# Redesigning an antibody against an excisionase family protein

The target is an excisionase family DNA binding protein from Nocardiaceae: MSVTLKEIRESDSPTIPVQTGADLACVDVRTFRKGIEDGTIPAIRIGKRVLVLREPFLALLGVTND

The starting antibody Fv, numbered sequentially along each chain: VH: QVQLVQSGAEVKKPGSSVKVSCKASGGSSSNRIFSWVRQAPGQGLEWMGGIMTVLDYTNYAQKFQGRVTITADESTSTAYMELSSLRSEDTAVYYCARLQILVDLSTLKVHKYLDIWGQGTTVTVSS VL: QSALTQPASVSASPGQSITISCTGTSSDVRRLKYVSWYQQHPGKAPKLLIFDVSKRPSGVSHRFSGSKSGNTASLTISGLQAEDEADYYCASGGSGLYTVFGTGTKVTVL

Computed backbone of the complex, before any changes:
Amino acid sequence: MSVTLKEIRESDSPTIPVQTGADLACVDVRTFRKGIEDGTIPAIRIGKRVLVLREPFLALLGVTND
Amino acid sequence: QVQLVQSGAEVKKPGSSVKVSCKASGGSSSNRIFSWVRQAPGQGLEWMGGIMTVLDYTNYAQKFQGRVTITADESTSTAYMELSSLRSEDTAVYYCARLQILVDLSTLKVHKYLDIWGQGTTVTVSS
Amino acid sequence: QSALTQPASVSASPGQSITISCTGTSSDVRRLKYVSWYQQHPGKAPKLLIFDVSKRPSGVSHRFSGSKSGNTASLTISGLQAEDEADYYCASGGSGLYTVFGTGTKVTVL
Repeated sequence: MSVTLKEIRESDSPTIPVQTGADLACVDVRTFRKGIEDGTIPAIRIGKRVLVLREPFLALLGVTND
Repeated sequence: QVQLVQSGAEVKKPGSSVKVSCKASGGSSSNRIFSWVRQAPGQGLEWMGGIMTVLDYTNYAQKFQGRVTITADESTSTAYMELSSLRSEDTAVYYCARLQILVDLSTLKVHKYLDIWGQGTTVTVSS
Repeated sequence: QSALTQPASVSASPGQSITISCTGTSSDVRRLKYVSWYQQHPGKAPKLLIFDVSKRPSGVSHRFSGSKSGNTASLTISGLQAEDEADYYCASGGSGLYTVFGTGTKVTVL
């Protein structure tokens, strides 16, 4: 399932799935997860799930003002 | 632990280009956010641009847009900054630095700071 | 073009305390919430002194403290020592990966 940047910007969810973040950034999900583990991509762990923090991620990409 | 080691000083003629390297050593991560900051003699710090290596995502200050190119080689943990069409006012010390982020979970805001700096690379542009 | 405003210089005698202000322009007011501070000795690279307004990295003396009130962040150096003579810069984040620096403050120990 593919999600556009516009749909992510307009979402009211505080998180997005890791695969969604990787698709947005046009990188392999394994590479994207390395960015999460290295602390360069903002994410949280809830139980055994890892979720991208939507607003912080968009701010780093320069999509929103911080 | 983690160090940023930059390439050596350069003397350049006006109109030429310079490419400065910044190698990260130590630590466990190959994915980093590198920033490039310059300082002309007697002047303050000026942000030029940065790269988020995991995404190959770059940002440039408007002043340098079109003259600066920032790249990275993940296999060597090295970032590069190339500045073209050099002028005498480009004479400066060029620093690379690692941008760290923290997220405030109560506000969802990104806190950014430059925690590790390279030693600087002096570029002198003269005829 | 945005720069955070700092006093050009501050001086005091050894043992005294000084405070360096950092104020955003109208366009940078909200970005001052998460200010960092850097110390730069002559001929040396800047060094992180304070991040996230008031946090000290490991190895930074407790004589350095940071605070924020309204649109102004402050760095306080207590018990001023000769080695504190340096330039000091505040910084805040902007859009994307952008970092906006203050104009810089030269600290002189009398």

Every structure and binding outcome here is a computational prediction, not a laboratory measurement.

## Round 1: heavy-chain asparagine 31 to threonine and leucine 108 to asparagine

The predicted effect of these replacements on binding is strongly unfavorable. In the starting design, heavy-chain Asn31 hydrogen-bonds to target Asp38, and heavy-chain Leu108 rests against target Pro56. The variant cannot be placed reliably on the target, so contacts cannot explain the loss. The starting design remains the incumbent.

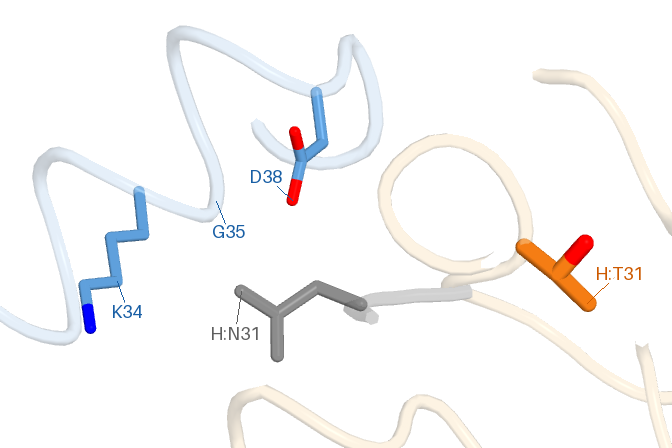
Heavy-chain asparagine 31 (gray) to threonine (orange), overlaid on the earlier pose beside target Lys34, Gly35 and Asp38 (blue). Dashes in these pictures mark polar contacts in a single prediction; the text goes by what most predictions agree on, which may be fewer bonds.

## Round 2: heavy-chain arginine 32 to serine; light-chain leucine 32 to tyrosine

Following these replacements, predicted binding is essentially unaltered. Heavy-chain residue 32 only grazes target Thr40 either way, and neither light-chain residue holds a lasting contact. A new hydrogen bond from heavy-chain Lys109 to the backbone of target Asp66 brings no evident benefit, and the incumbent stays.

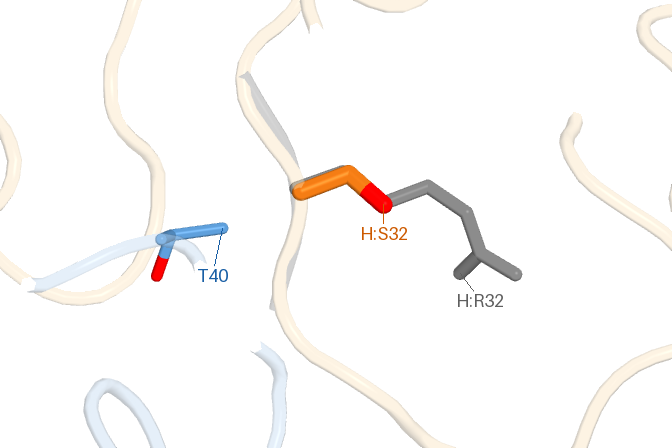
Heavy-chain arginine 32 to serine, near target Thr40.

## Round 3: heavy-chain arginine 32 to serine and tyrosine 57 to phenylalanine

The outcome is a gain in predicted binding, and this variant becomes the incumbent. Heavy-chain Phe57 lies against target Leu61 as tyrosine does, but lacks the hydroxyl that bonds to that residue's backbone. Heavy-chain Ser32 just brushes target Thr40.

Since the serine was part of a neutral pair in round 2, phenylalanine is the likelier contributor. Perhaps the hydrogen bond does not repay the cost of pulling a hydroxyl out of water.

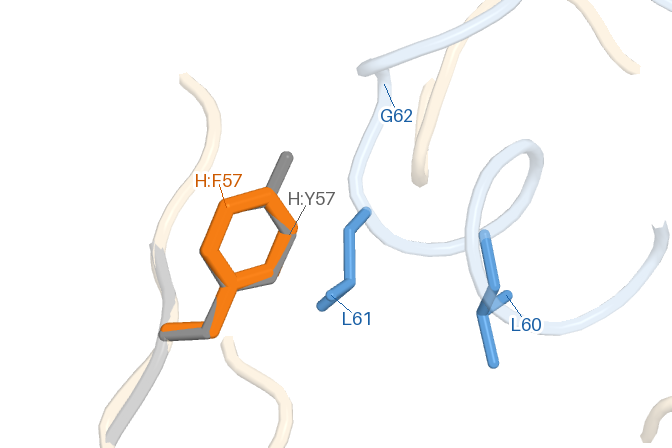
Heavy-chain tyrosine 57 to phenylalanine, with target Leu60, Leu61 and Gly62.

## Round 4: heavy-chain asparagine 31 to threonine; light-chain leucine 32 to tyrosine

Predicted affinity shows no real departure from the incumbent, which stays. Heavy-chain Thr31 keeps asparagine's interactions with target Asp38, adds a hydrogen bond to it from its own backbone, and reaches target Lys34. Light-chain Tyr32 finds no stable partner. Elsewhere, heavy-chain Ile101 and Lys112 pick up target Pro42 and Leu60, respectively. Extra contacts do not guarantee a better design.

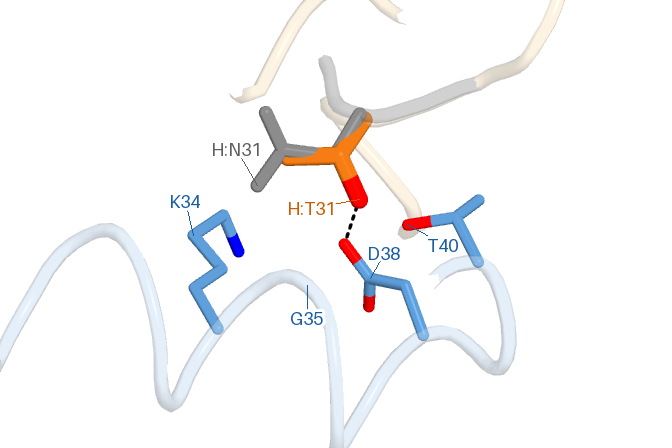
Heavy-chain asparagine 31 to threonine, with target Lys34, Asp38 and Thr40.

## Round 5: heavy-chain aspartate 56 to serine and leucine 108 to asparagine

The computed effect on binding is very unfavorable, so neither replacement is kept. Heavy-chain Leu108 sits against target Pro56, whereas asparagine only skims target Leu53 and Pro56. Looser packing may matter, but the replacement at heavy-chain 56, which has no persistent target contact, could also act through loop shape.

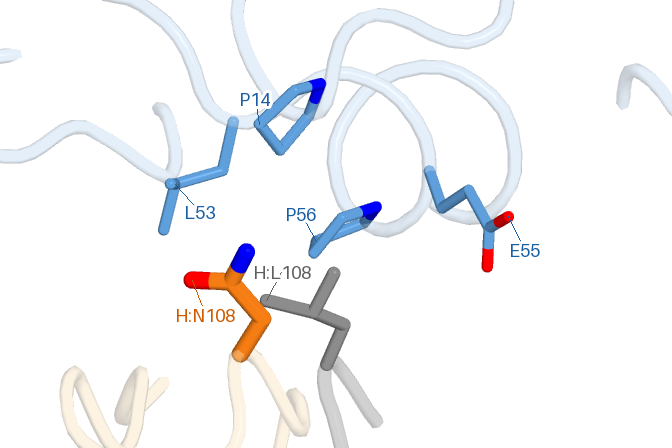
Heavy-chain leucine 108 to asparagine, near target Leu53, Glu55 and Pro56.

## Round 6: heavy-chain isoleucine 33 to asparagine and lysine 109 to arginine

With this pair, predicted binding is reduced, and the incumbent holds. Heavy-chain Asn33 trades packing against target Thr40 for a hydrogen bond, while heavy-chain Arg109 largely loses lysine's contact with target Asp66.

Heavy-chain Val103 gains target Pro42, but heavy-chain Val54, Leu55 and Ile101 lose target Ile41, Val27 and Thr40, respectively. The new bond seems poor compensation for that nonpolar packing.

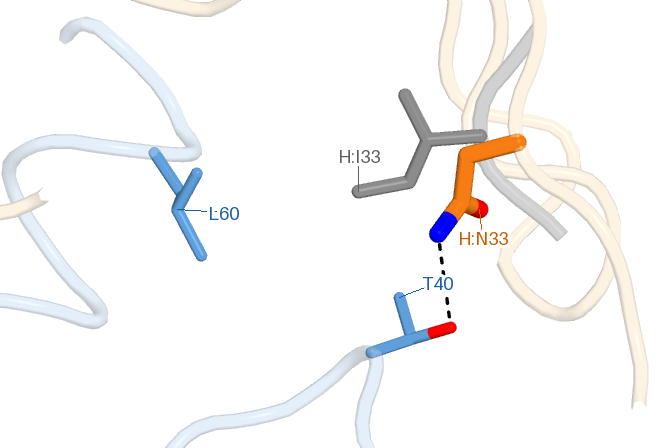
Heavy-chain isoleucine 33 to asparagine, with target Thr40 and Leu60.

## Round 7: heavy-chain asparagine 31 to threonine, phenylalanine 34 to isoleucine and leucine 108 to asparagine; light-chain tyrosine 98 to arginine

The result is a gain in predicted binding, and all four replacements enter the incumbent. Heavy-chain Thr31 again adds contact with target Lys34 and a backbone hydrogen bond to target Asp38. Heavy-chain Asn108 this time stays against target Pro56, while heavy-chain Ile101 and Leu105 gain target Pro42 and Leu53, respectively.

Heavy-chain 34 and light-chain 98 do not steadily engage the target before or after, yet the other two replacements fared badly together in round 1. The surrounding residues may reposition the loops, but no single replacement can take the credit.

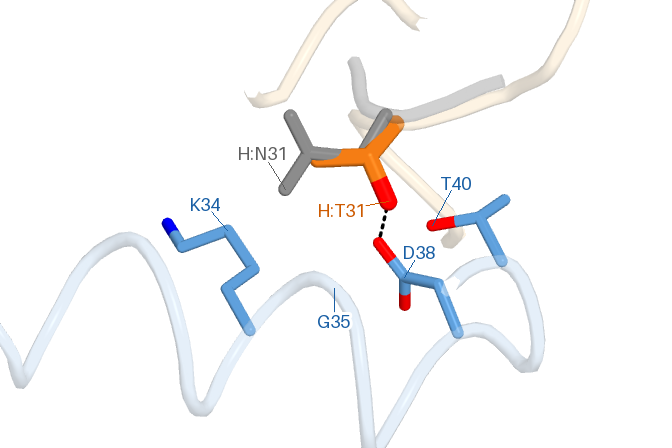
Heavy-chain asparagine 31 to threonine, beside target Lys34, Gly35 and Asp38.

## Round 8: heavy-chain serine 32 to glutamate and phenylalanine 57 to methionine

Predicted affinity falls far below the incumbent's, and the pair is dropped. No dependable pose emerges. Methionine removes the ring lying against target Leu61, and glutamate brings negative charge to the loop facing target Asp38. Either could hurt.

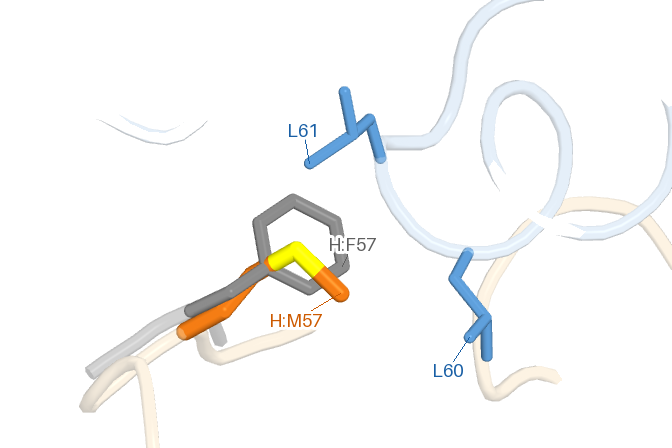
Heavy-chain phenylalanine 57 to methionine, with target Leu60 and Leu61.

## Round 9: heavy-chain serine 29 to threonine; light-chain glycine 96 to serine

The modelled effect on binding is sharply unfavorable. In the incumbent, which stays, heavy-chain Ser29 touches target Asp38, and light-chain Gly96 bonds backbone to backbone with target Ala59. The variant's placement is uncertain, but such a close backbone approach may leave little room for a side chain.

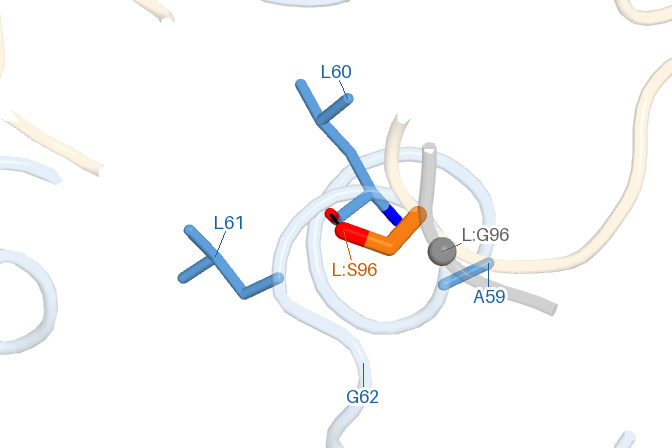
Light-chain glycine 96 to serine, near target Ala59, Leu60 and Gly62.

## Round 10: light-chain arginine 31 to alanine and leucine 97 to lysine

After these replacements, predicted binding is greatly reduced, and both are discarded. Light-chain Arg31 has no lasting target contact, and light-chain Leu97 only brushes target Leu60. With no trustworthy pose for the variant, these slight contacts leave the loss unexplained.

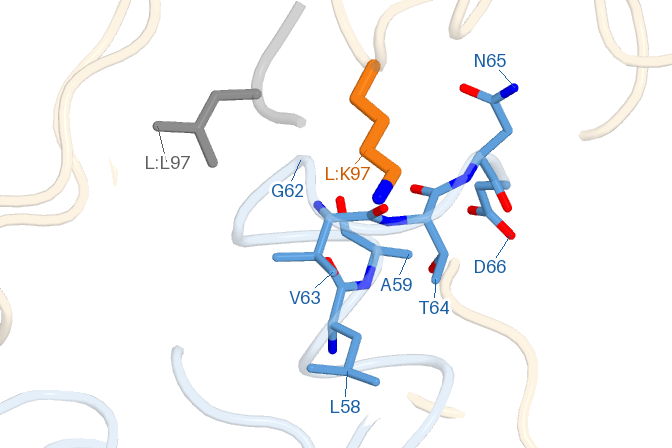
Light-chain leucine 97 to lysine, overlaid on the earlier pose near target Ala59, Gly62 and Asp66.

## Round 11: heavy-chain methionine 52 to tyrosine, phenylalanine 57 to isoleucine, asparagine 108 to lysine and lysine 109 to tyrosine

The outcome is a large loss of predicted binding, leaving the incumbent in place. Heavy-chain Met52 lightly touches target Thr40, Ile41 and Leu61, where a rigid tyrosine might not fit. The other replacements alter the partners of target Leu61, Pro56 and Asp66. No clear pose emerges, and the causes cannot be separated.

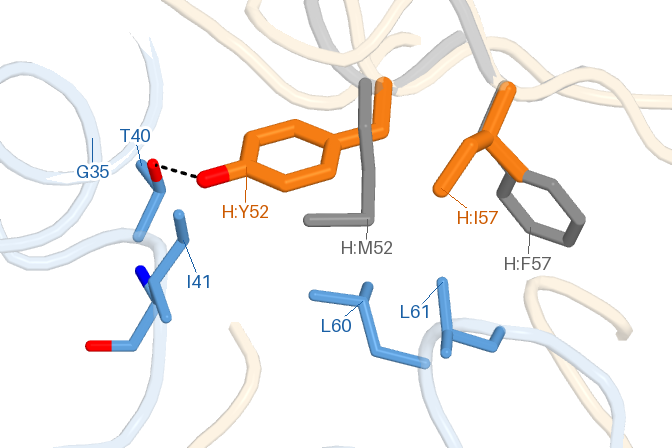
Heavy-chain methionine 52 to tyrosine and phenylalanine 57 to isoleucine, with target Thr40, Ile41 and Leu61.

## Round 12: heavy-chain threonine 31 to asparagine and phenylalanine 57 to asparagine

Expected affinity declines steeply from the incumbent, which stands. The variant has no convincing pose. Asparagine and threonine appeared comparable beside target Asp38 in round 4, so suspicion falls on putting a small polar amide where a ring covers target Leu61.

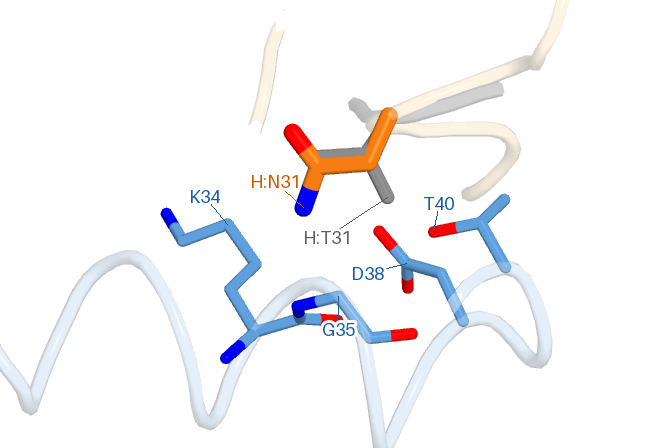
Heavy-chain threonine 31 to asparagine, overlaid on the earlier pose beside target Lys34 and Asp38.

## Round 13: heavy-chain leucine 55 to phenylalanine and asparagine 108 to histidine

The predicted effect on binding is heavily unfavorable, and neither replacement survives. Heavy-chain Leu55 nestles among target Ala25, Val27, Phe32 and Phe57, a hydrophobic patch that may be too tight for a ring. The variant's pose is unresolved, however, and histidine beside target Pro56 could also contribute.

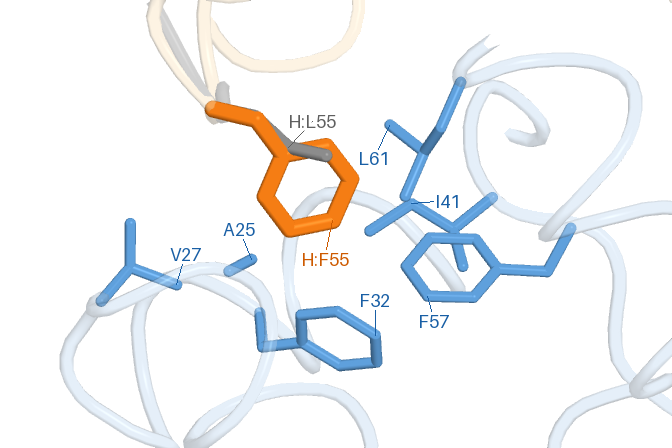
Heavy-chain leucine 55 to phenylalanine, overlaid on the earlier pose among target Ala25, Val27, Phe32 and Phe57.

## Round 14: heavy-chain threonine 31 to asparagine, isoleucine 34 to valine, phenylalanine 57 to tyrosine and valine 110 to proline

Following these replacements, modelled binding is much weaker, so the incumbent remains. Heavy-chain Asn31 gives up target Lys34 and the backbone bond to target Asp38, while heavy-chain Tyr57 regains its bond to target Leu61. Heavy-chain 34 still makes no sustained contact.

Heavy-chain Pro110 keeps target Pro56 and Leu60 and adds Ala59, but heavy-chain Ile101 loses target Pro42. Proline's constrained backbone may distort their shared loop, though its effect is not isolated.

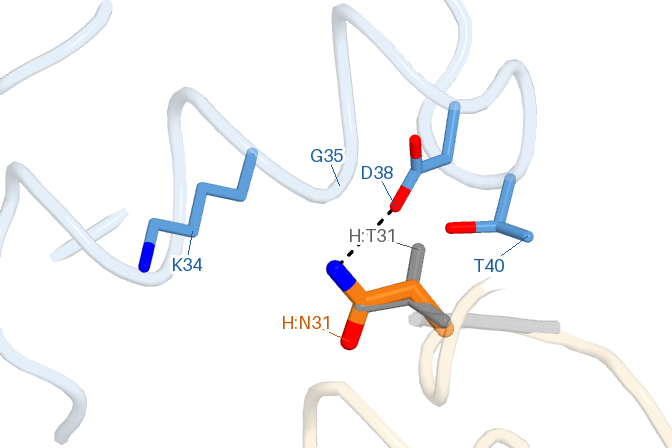
Heavy-chain threonine 31 to asparagine, with target Lys34, Asp38 and Thr40.

## Round 15: heavy-chain isoleucine 33 to glutamate, valine 54 to alanine, isoleucine 101 to leucine and leucine 105 to glycine

The result is a major loss of predicted binding, and nothing carries forward. The variant cannot be positioned with confidence. Alanine trims the side chain meeting target Thr31, Gly35 and Ile41, and glycine removes one against target Leu53. Glutamate brings charge beside target Thr40, while leucine reshapes a partner of target Thr40, Pro42 and Leu60. Lost hydrophobic packing is a plausible cause.

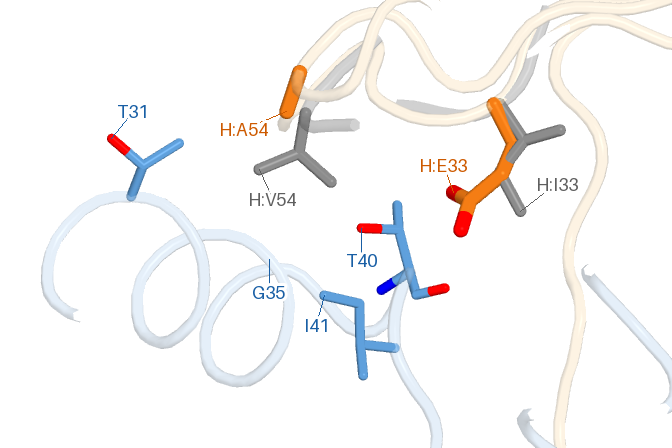
Heavy-chain valine 54 to alanine and isoleucine 33 to glutamate, overlaid on the earlier pose near target Thr31, Gly35, Thr40 and Ile41.

## Round 16: heavy-chain serine 30 to phenylalanine and phenylalanine 57 to leucine; light-chain arginine 31 to histidine and glycine 96 to alanine

Computed affinity drops far below the incumbent's, and the variant, which has no reliable pose, is set aside. It adds bulk where heavy-chain Ser30 grazes target Lys34 and Asp38, removes the ring against target Leu61, and may crowd the backbone bond to target Ala59. Light-chain Arg31 has no stable contact to lose.

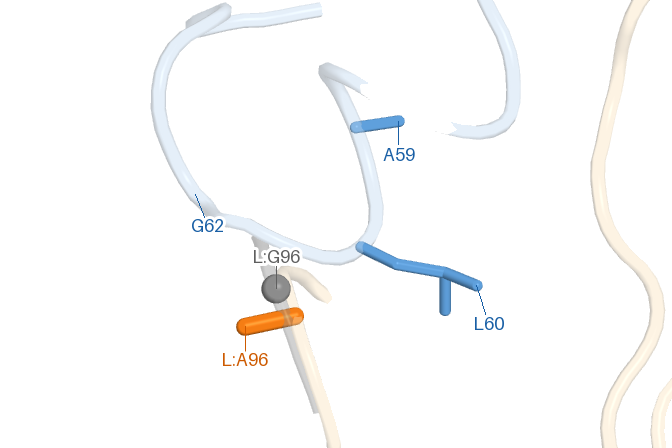
Light-chain glycine 96 to alanine, with target Ala59, Leu60 and Gly62.

## The final design

The best design comes from round 7: VH: QVQLVQSGAEVKKPGSSVKVSCKASGGSSSTSIISWVRQAPGQGLEWMGGIMTVLDFTNYAQKFQGRVTITADESTSTAYMELSSLRSEDTAVYYCARLQILVDLSTNKVHKYLDIWGQGTTVTVSS VL: QSALTQPASVSASPGQSITISCTGTSSDVRRLKYVSWYQQHPGKAPKLLIFDVSKRPSGVSHRFSGSKSGNTASLTISGLQAEDEADYYCASGGSGLRTVFGTGTKVTVL

It carries heavy-chain Thr31, Ser32, Ile34, Phe57 and Asn108, plus light-chain Arg98. Its predicted binding is far better than the starting design's, with moderate confidence in the modelled interface.

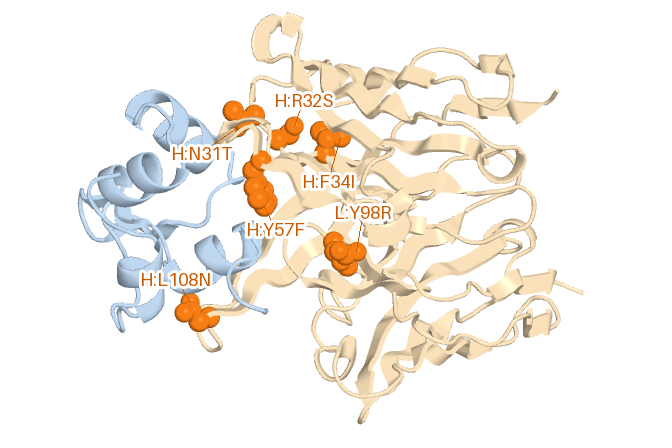
The final complex, with the target pale blue, the binder pale orange and the changed side chains as orange spheres.

## What this target wants

The predictions favor a largely hydrophobic heavy-chain surface. In CDR-H2, that means Val54 against target Ile41, Leu55 in the patch around target Phe32, and Phe57's plain aromatic ring against target Leu61. In CDR-H3, aliphatic Ile101, Val103, Leu105 and Val110 cover target Pro42, Leu53, Pro56 and Leu60. Heavy-chain Ile33 adds nonpolar contact with target Thr40.

The favored polar contacts come from small heavy-chain Ser29 and Thr31 at target Asp38, heavy-chain Lys109 at target Asp66, and the backbone of light-chain Gly96 at target Ala59. Asparagine at heavy-chain 108 appears acceptable only with suitable accompanying residues.

The predictions argue against shrinking the central hydrophobic residues or making them polar, enlarging heavy-chain 55, removing the ring at heavy-chain 57, putting proline at heavy-chain 110, or giving light-chain 96 a side chain. Each warning comes from combined replacements, so treat it as a lead to test singly.